Mutations at the interface of a nanobody with a Leptonema lipoprotein

A helical phenylalanine was the only aromatic residue in the binding site on the target, a putative lipoprotein from Leptonema (the sequence may cover just one domain). The binder was a 123-residue nanobody, numbered sequentially along its chain. All structures were computed, and every verdict on binding came from those models rather than from measurement.

Target: MARILVLAILTLLFTACHDPVEQKCLKICDKVVQCAASDQGAELQTRVRISCMDGCTIHQADILECYNENMECETLGKCMFNAIMSQY

Starting nanobody: QVQLQESGGGLVQAGGSLRLTCALSERIDGIFNMGWFRQPPGKEREFVASLWLMFNIEHYTDSVKGRFTISRDNAENTLYLQMNSLKTEDTAVYYCAANLRFGVFRAENVDYWGQGTQVTVSS

Folding the sequences together gives this model.
């Protein structure tokens, strides 16, 4: 009883300390960089990643309405644009 | 149909400045990039500068870095190219361009072209 309760509490604390917005945005923005700048030098890729993270952390709820991990790059671009540019 | 209209071209002495303007006939949802290409006499059209709207990133070809500045007025639906310290090799027809494609702005990815404006830089 006590050990199961302690494990359940630790699991809840671990998930509560997790930043799910940042973690989802990291995955989304990795794909954005792959789609938008994979053939570019590291400087431009870094600028795209930073800008993507800024927009994604603010607009994640809107992005998640259209995002899925299997999106084609063109569809991903439209999803990101509509969410970040506030045109929904 | 969306139309891009350039203005501000003309004849200028080397070392001088010009400001090109591109007006969009209407707001276009889904524009990823706006930018400028140029076609020097007897050469193919080449990239000059772009503004990545979603990321607010300015990107320039090496030969114009530090001399040209791209900017946009969202309220006026207008793109600008400020060209300073002009050189004779900057002589070209300058084209405004926009795309609906996610990615680096290239001529083959342009969805909307302007008609072009002549810039002539005399020595």
């Amino acid at each position: 009883m006590a050990r199961i309760l302690v494990l359940a509490i630790l699991t809840l604390l671990f998930t509560a300390c997790h930043d799910p917005v940042e973690q989802k945005c990291l995955k989304i923005c990795d794909k954005v960089v792959q789609c938008a700048a994979s053939d570019q030098g590291a400087e431009l890729q870094t600028r795209v990643r930073i800008s993507c993270m800024d927009g994604c952390t603010i607009h994640q709820a809107d992005i998640l309405e259209c995002y899925n991990e299997n999106m084609e790059c063109e569809t991903l671009g439209k999803c990101m644009f509509n969410a970040i540019m506030s045109q929904y | 149909q969306v139309q891009l209209q350039e203005s501000g071209g003309g004849l200028v002495q080397a070392g001088g400045s010009l400001r090109l303007t591109c007006a969009l006939s209407e707001r276009i949802d889904g524009i990823f990039n706006m930018g400028w290409f140029r076609q020097p006499p007897g050469k193919e059209r080449e990239f000059v500068a772009s503004l990545w709207l979603m990321f607010n990133i300015e990107h320039y070809t090496d030969s114009v870095k530090g001399r040209f500045t791209i900017s946009r007025d969202n309220a006026e639906n207008t793109l600008y190219l400020q060209m300073n310290s002009l050189k004779t090799e900057d002589t070209a027809v300058y084209y405004c361009a926009a795309n609906l494609r996610f990615g680096v702005f290239r001529a083959e990815n342009v969805d909307y072209w302007g008609q072009g404006t002549q810039v002539t830089v005399s020595s």

In the starting model, that phenylalanine, target F81, lay against binder F32 in CDR1 and M54 in CDR2. CDR2 also covered the helix bearing target R47, V48 and S51, while CDR3 reached target A36 and the loop carrying D39 and Q40. Each variant was compared with the working design, the best obtained up to that point.

(1) I57V in CDR2 gave a predicted loss of binding. The isoleucine had rested against target R47 and V48, and the valine variant could not be placed reliably on the target. Valine is one carbon shorter, which suggested that the reach of this side chain mattered.

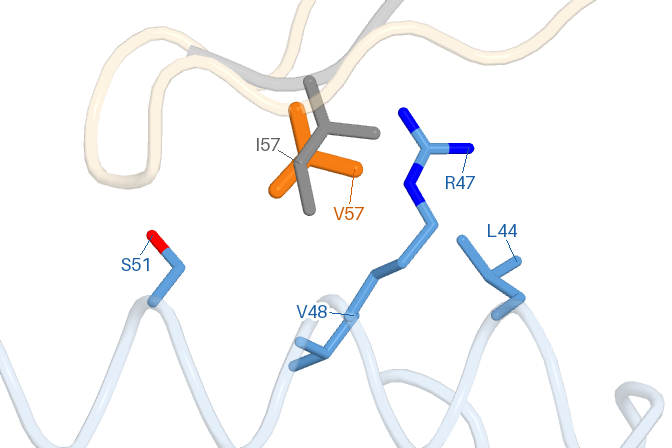
I57V beside target L44, R47, V48 and S51, with the old side chain gray, the new one orange and target residues blue. Only one of the repeated predictions is pictured each time, with dashes for its possible hydrogen bonds; a bond that most other predictions lack is treated as absent in the text.

(2) G30A with I57T was predicted to weaken binding greatly. G30 in CDR1 had only grazed target F81, whereas threonine put a shorter, polar side chain where I57 had met target R47 and V48. No dependable complex emerged, and the two effects could not be separated.

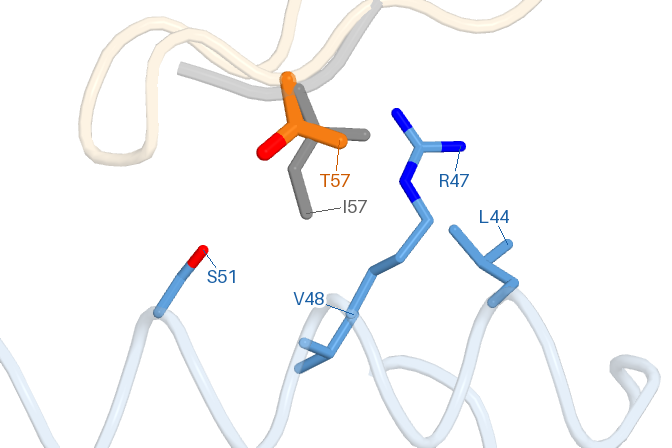
I57T, laid onto the earlier design's pose, near target R47 and V48.

(3) Combining F32M and I57Y led to a predicted loss, and the binding mode became uncertain. Methionine replaced the flat ring lying on target G77 and F81, while tyrosine added bulk by target R47 and V48. Either could have disturbed the fit.

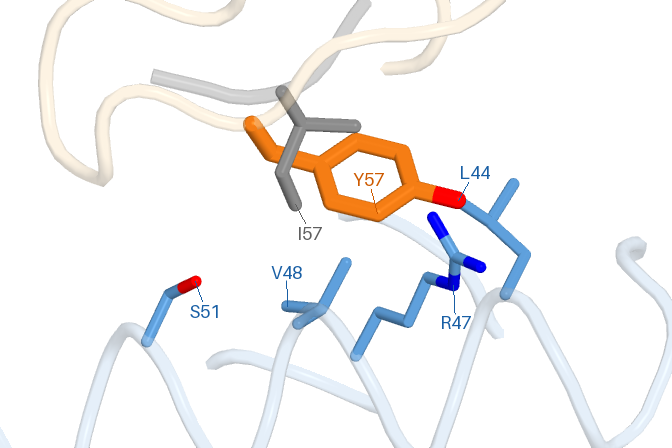
I57Y near target L44, R47, V48 and S51.

(4) For F102H in CDR3, the predicted loss was large. The phenylalanine had occupied a nonpolar pocket formed by target V32, C35, A36, L76 and G77. The variant had no reliable placement, plausibly because histidine's ring nitrogens would find few hydrogen-bond partners there.

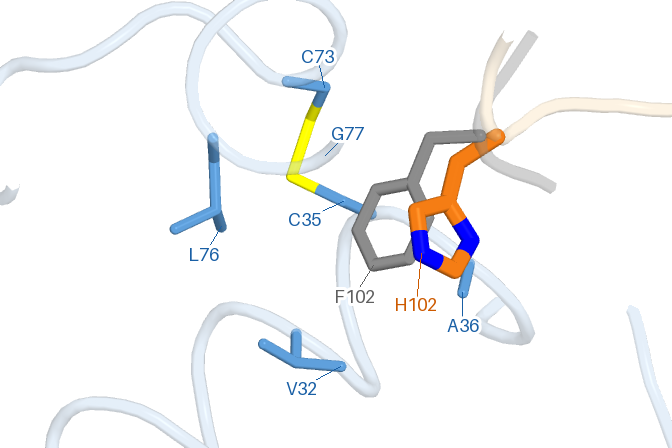
F102H, laid onto the earlier design's pose, among target V32, C35, A36, L76 and G77.

(5) The CDR1 pair D29E and F32W was predicted to weaken binding. D29 had made no lasting contact, while F32 had lain across target G77 and F81. The larger tryptophan was the likelier cause, but it was not tested alone and the complex was too uncertain to interpret.

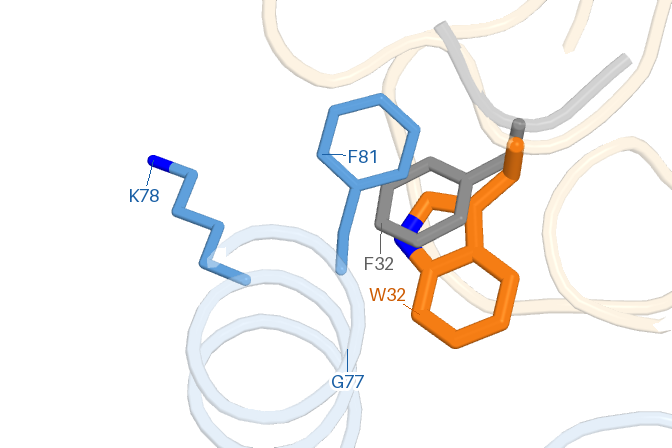
F32W beside target G77, K78 and F81.

(6) A large predicted loss followed F55R in CDR2. The ring had nestled among target V32, V48, S51 and C52, with the residue's backbone hydrogen-bonded to S51. Arginine yielded no trustworthy arrangement, and its charged, flexible chain probably suited this mostly nonpolar hollow poorly.

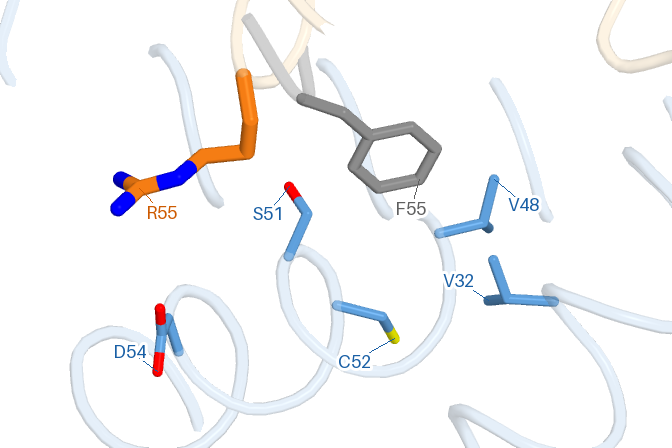
F55R near target V32, V48, S51, C52 and D54.

(7) Together, F32P, I57F and R106D were predicted to weaken binding sharply. They removed the ring on target G77 and F81, enlarged the side chain by target R47 and V48, and reversed the CDR3 charge that had formed a salt bridge with target D39. Like charges could repel there, but the unresolved complex singled out no cause.

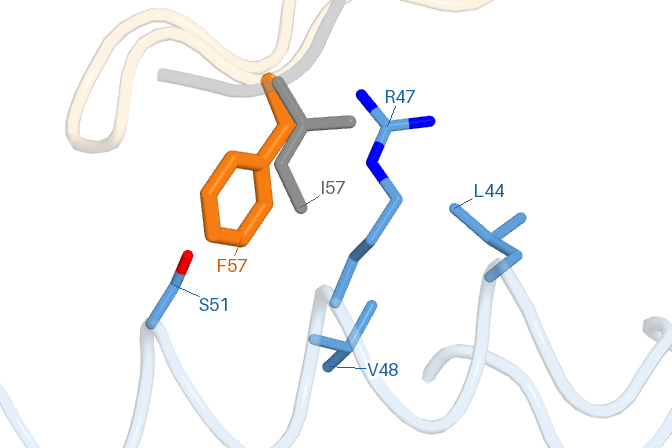
I57F, laid onto the earlier design's pose, near target R47 and V48.

(8) I31M with I57W produced a large predicted loss, leaving the nanobody's position in doubt. I31 in CDR1 had merely brushed target F81. Tryptophan may have been too bulky for the place I57 held against target R47 and V48, although its effect was not isolated.

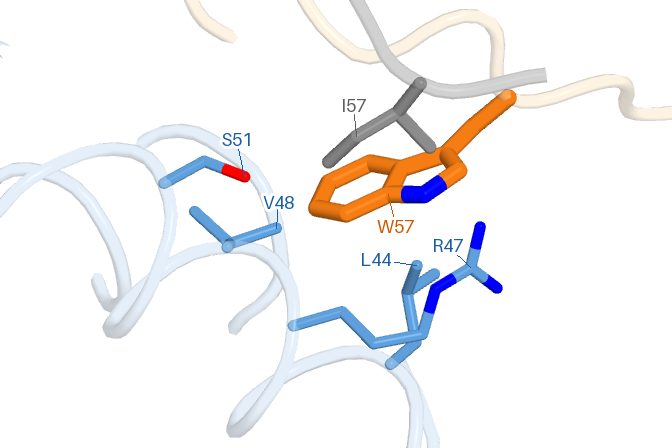
I57W near target L44, R47, V48 and S51.

(9) F55L was predicted to weaken binding, though less than arginine had. Leucine kept a nonpolar side chain for target V32, V48, S51 and C52, yet gave no reliable complex. The hollow therefore seemed to favor the size and flat shape of the ring as well as its hydrophobicity.

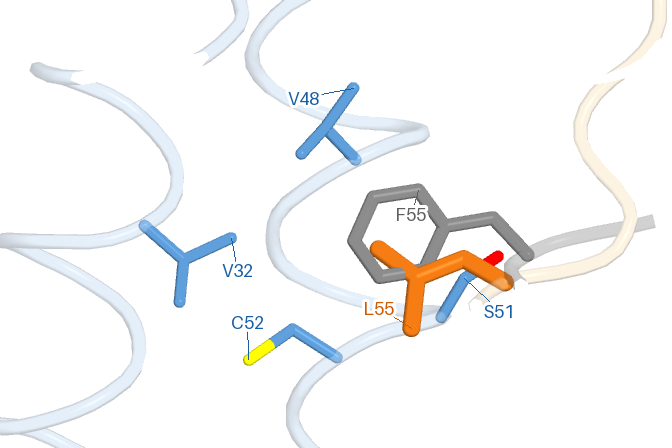
F55L among target V32, V48, S51 and C52.

(10) V104T in CDR3 brought a predicted gain. Valine had touched target Q40 and shared a backbone-to-backbone hydrogen bond with target A36. Threonine kept both, lay against target D39, and added hydrogen bonds to D39 and the A36 backbone. A hydroxyl on a side chain of similar shape apparently suited this polar rim, and the variant became the working design.

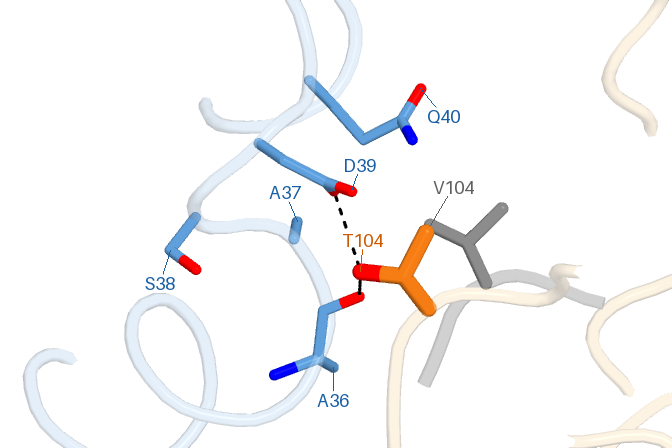
V104T beside target A36, D39 and Q40.

(11) With F102Y, binding was predicted to weaken greatly, and no credible complex was found. In the working design, the F102 ring contacted target C73 as well as V32, C35, A36, L76 and G77. Tyrosine's hydroxyl probably added unwelcome length and polarity to this pocket.

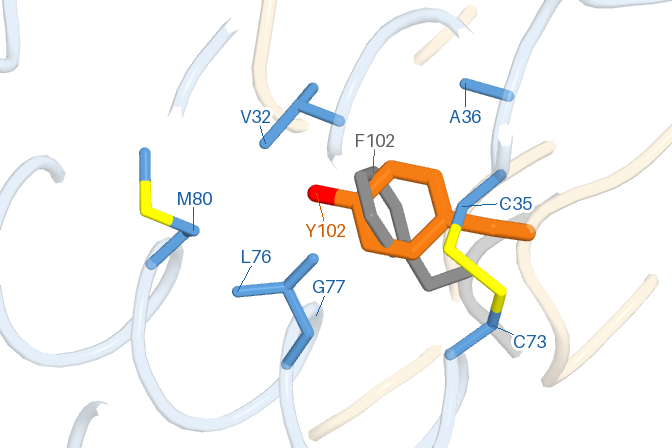
F102Y among target V32, C35, A36, C73, L76 and G77.

(12) Pairing F32I with A107E in CDR3 resulted in a large predicted loss. Neither original residue touched the target consistently in this working design, and the variant's placement was unreliable, so the contacts did not explain the result.

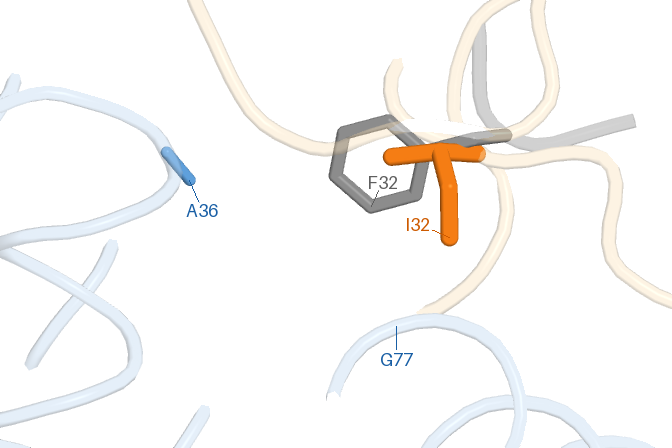
F32I near target A36 and G77.

(13) N99M with F102L, both in CDR3, was predicted to strengthen binding. Leucine kept the pocket contacts with target V32, C35, A36, L76 and G77 but not C73, while residue 99 had no persistent contact before or after. Binder H59 gained a hydrogen bond to target Q40, M54 left target F81, and T104 lost the hydrogen bonds it had added. Leucine appeared to fit the nonpolar pocket, though neither mutation could be credited alone. Both entered the working design.

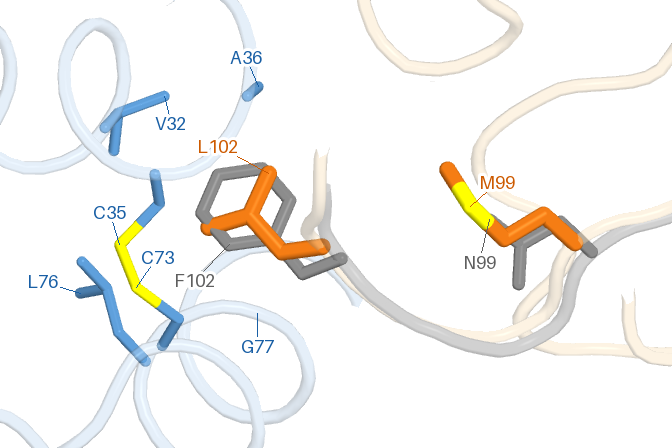
F102L and N99M, with target V32, C35, A36, C73, L76 and G77.

(14) L53W in CDR2, with the reversions L102F and T104V, gave a large predicted loss. Tryptophan skimmed target F81 and M85, where leucine had skimmed only M85. F102 reached target C73 but not L76, and V104 lay against target D39 as threonine had. Binder M54 regained target F81, but F55 lost its backbone hydrogen bond to target S51. A shift in CDR2 may have contributed, although no single mutation could be blamed.

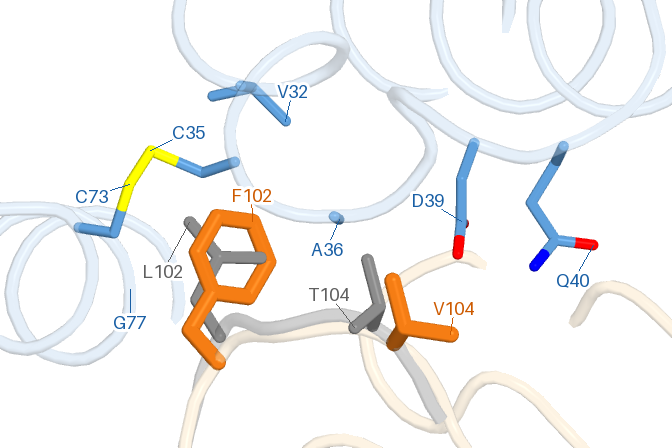
L102F and T104V, with target V32, C35, A36, D39, Q40, C73 and G77.

(15) The combination of F32I and F105I was predicted to weaken binding substantially. F32 lay on target G77 and F81 in the current working design, whereas F105 in CDR3 had no regular contact. Without a dependable model of the variant, the effects of removing the two rings could not be told apart.

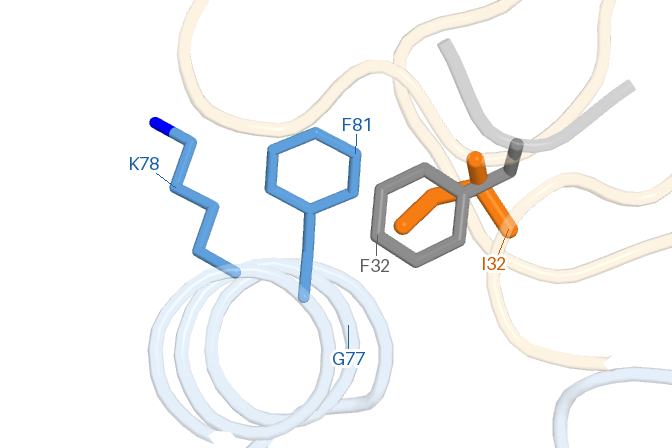
F32I beside target G77, K78 and F81.

(16) F32I alone also gave a large predicted loss. Isoleucine kept the contact with target F81 but no longer reached G77. Binder H59 lost its hydrogen bond to target Q40, while M54 regained target F81. Glycine leaves a helix surface open, and a flat phenyl ring probably covered it better than a branched chain.

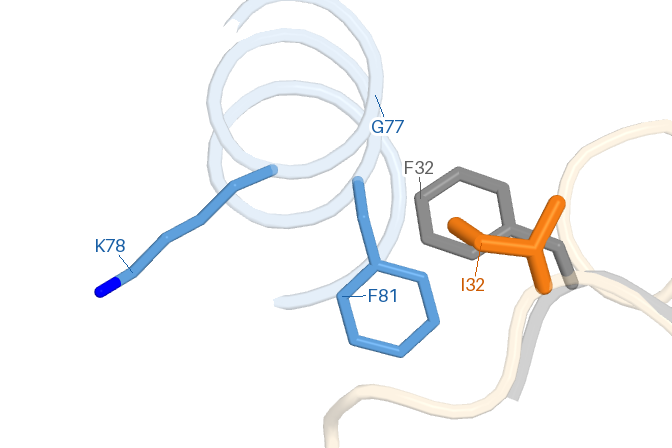
The single mutation F32I beside target G77, K78 and F81.

(17) For D29F with F55L, the predicted loss was large and the binding mode unresolved. D29 had by then come to lie against target F81, but an aromatic replacement did not rescue a variant lacking the F55 ring among target V32, V48, S51 and C52. F55L had already been unfavorable alone in an earlier design.

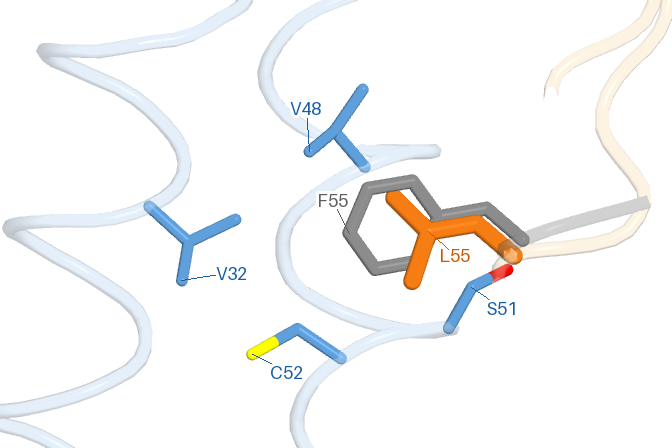
F55L with target V32, V48, S51 and C52.

(18) N33T and M34L in CDR1, together with E58T in CDR2, yielded a predicted gain. Residues 33 and 34 made no sustained target contact in either form. T58 kept the hydrogen bond to target R47, which used the binder's backbone and so did not require glutamate. Binder M54 regained target F81. Subtle repositioning of the loops may have helped, but the contacts did not show which mutation mattered. All three were retained.

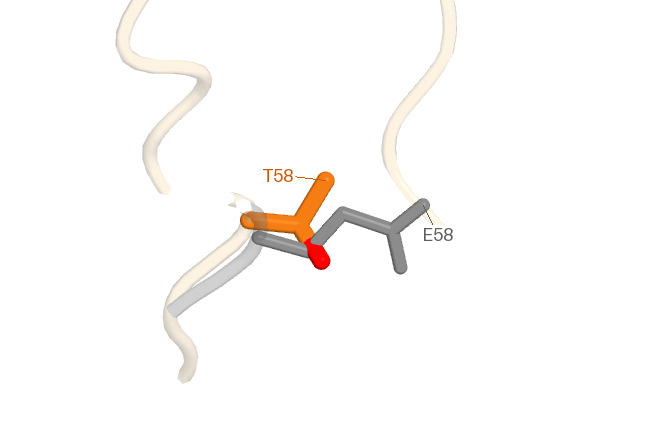
E58T, with no target residue close enough to be drawn.

This last variant was the best overall, carrying N33T, M34L, E58T, N99M, F102L and V104T. It was predicted to bind far better than the starting nanobody, although its modelled interface was only moderately confident.

Final nanobody: QVQLQESGGGLVQAGGSLRLTCALSERIDGIFTLGWFRQPPGKEREFVASLWLMFNITHYTDSVKGRFTISRDNAENTLYLQMNSLKTEDTAVYYCAAMLRLGTFRAENVDYWGQGTQVTVSS

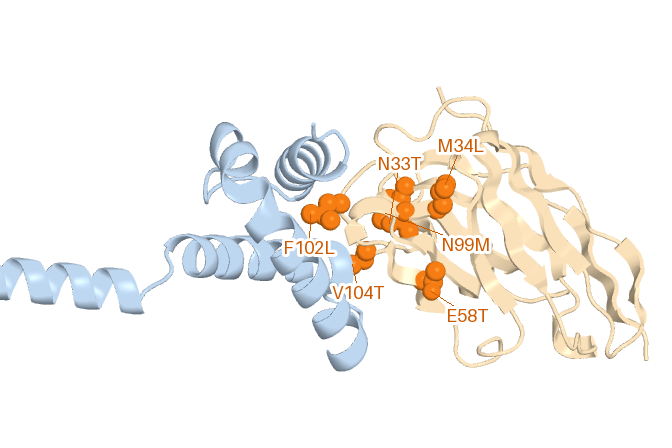
The final complex, with the target pale blue, the binder pale orange and side chains that differ from the start shown as orange spheres.

The predictions favored a largely nonpolar binder surface with a polar edge. Phenylalanine was preferred at binder position 32, over target G77 and F81, and at 55, among target V32, V48, S51 and C52. Position 57 did best with isoleucine against target R47 and V48, though only valine was compared in isolation. The pocket between target A36 and L76 accepted leucine or phenylalanine at binder position 102, with leucine in the best design. Binder W52, against target A36, A37, L44 and V48, and M54, against target M80, F81, I84 and M85, completed the core but were never varied.

At the edge, the models favored threonine at binder position 104, which ended beside target D39 with a backbone hydrogen bond to target C35. Binder H59 bonded to target Q40, and the backbone at position 58 to target R47. The predictions argued against polar rings at binder position 102, a charged or smaller side chain at 55, shortening I57, and exchanging the ring at 32 for a branched chain.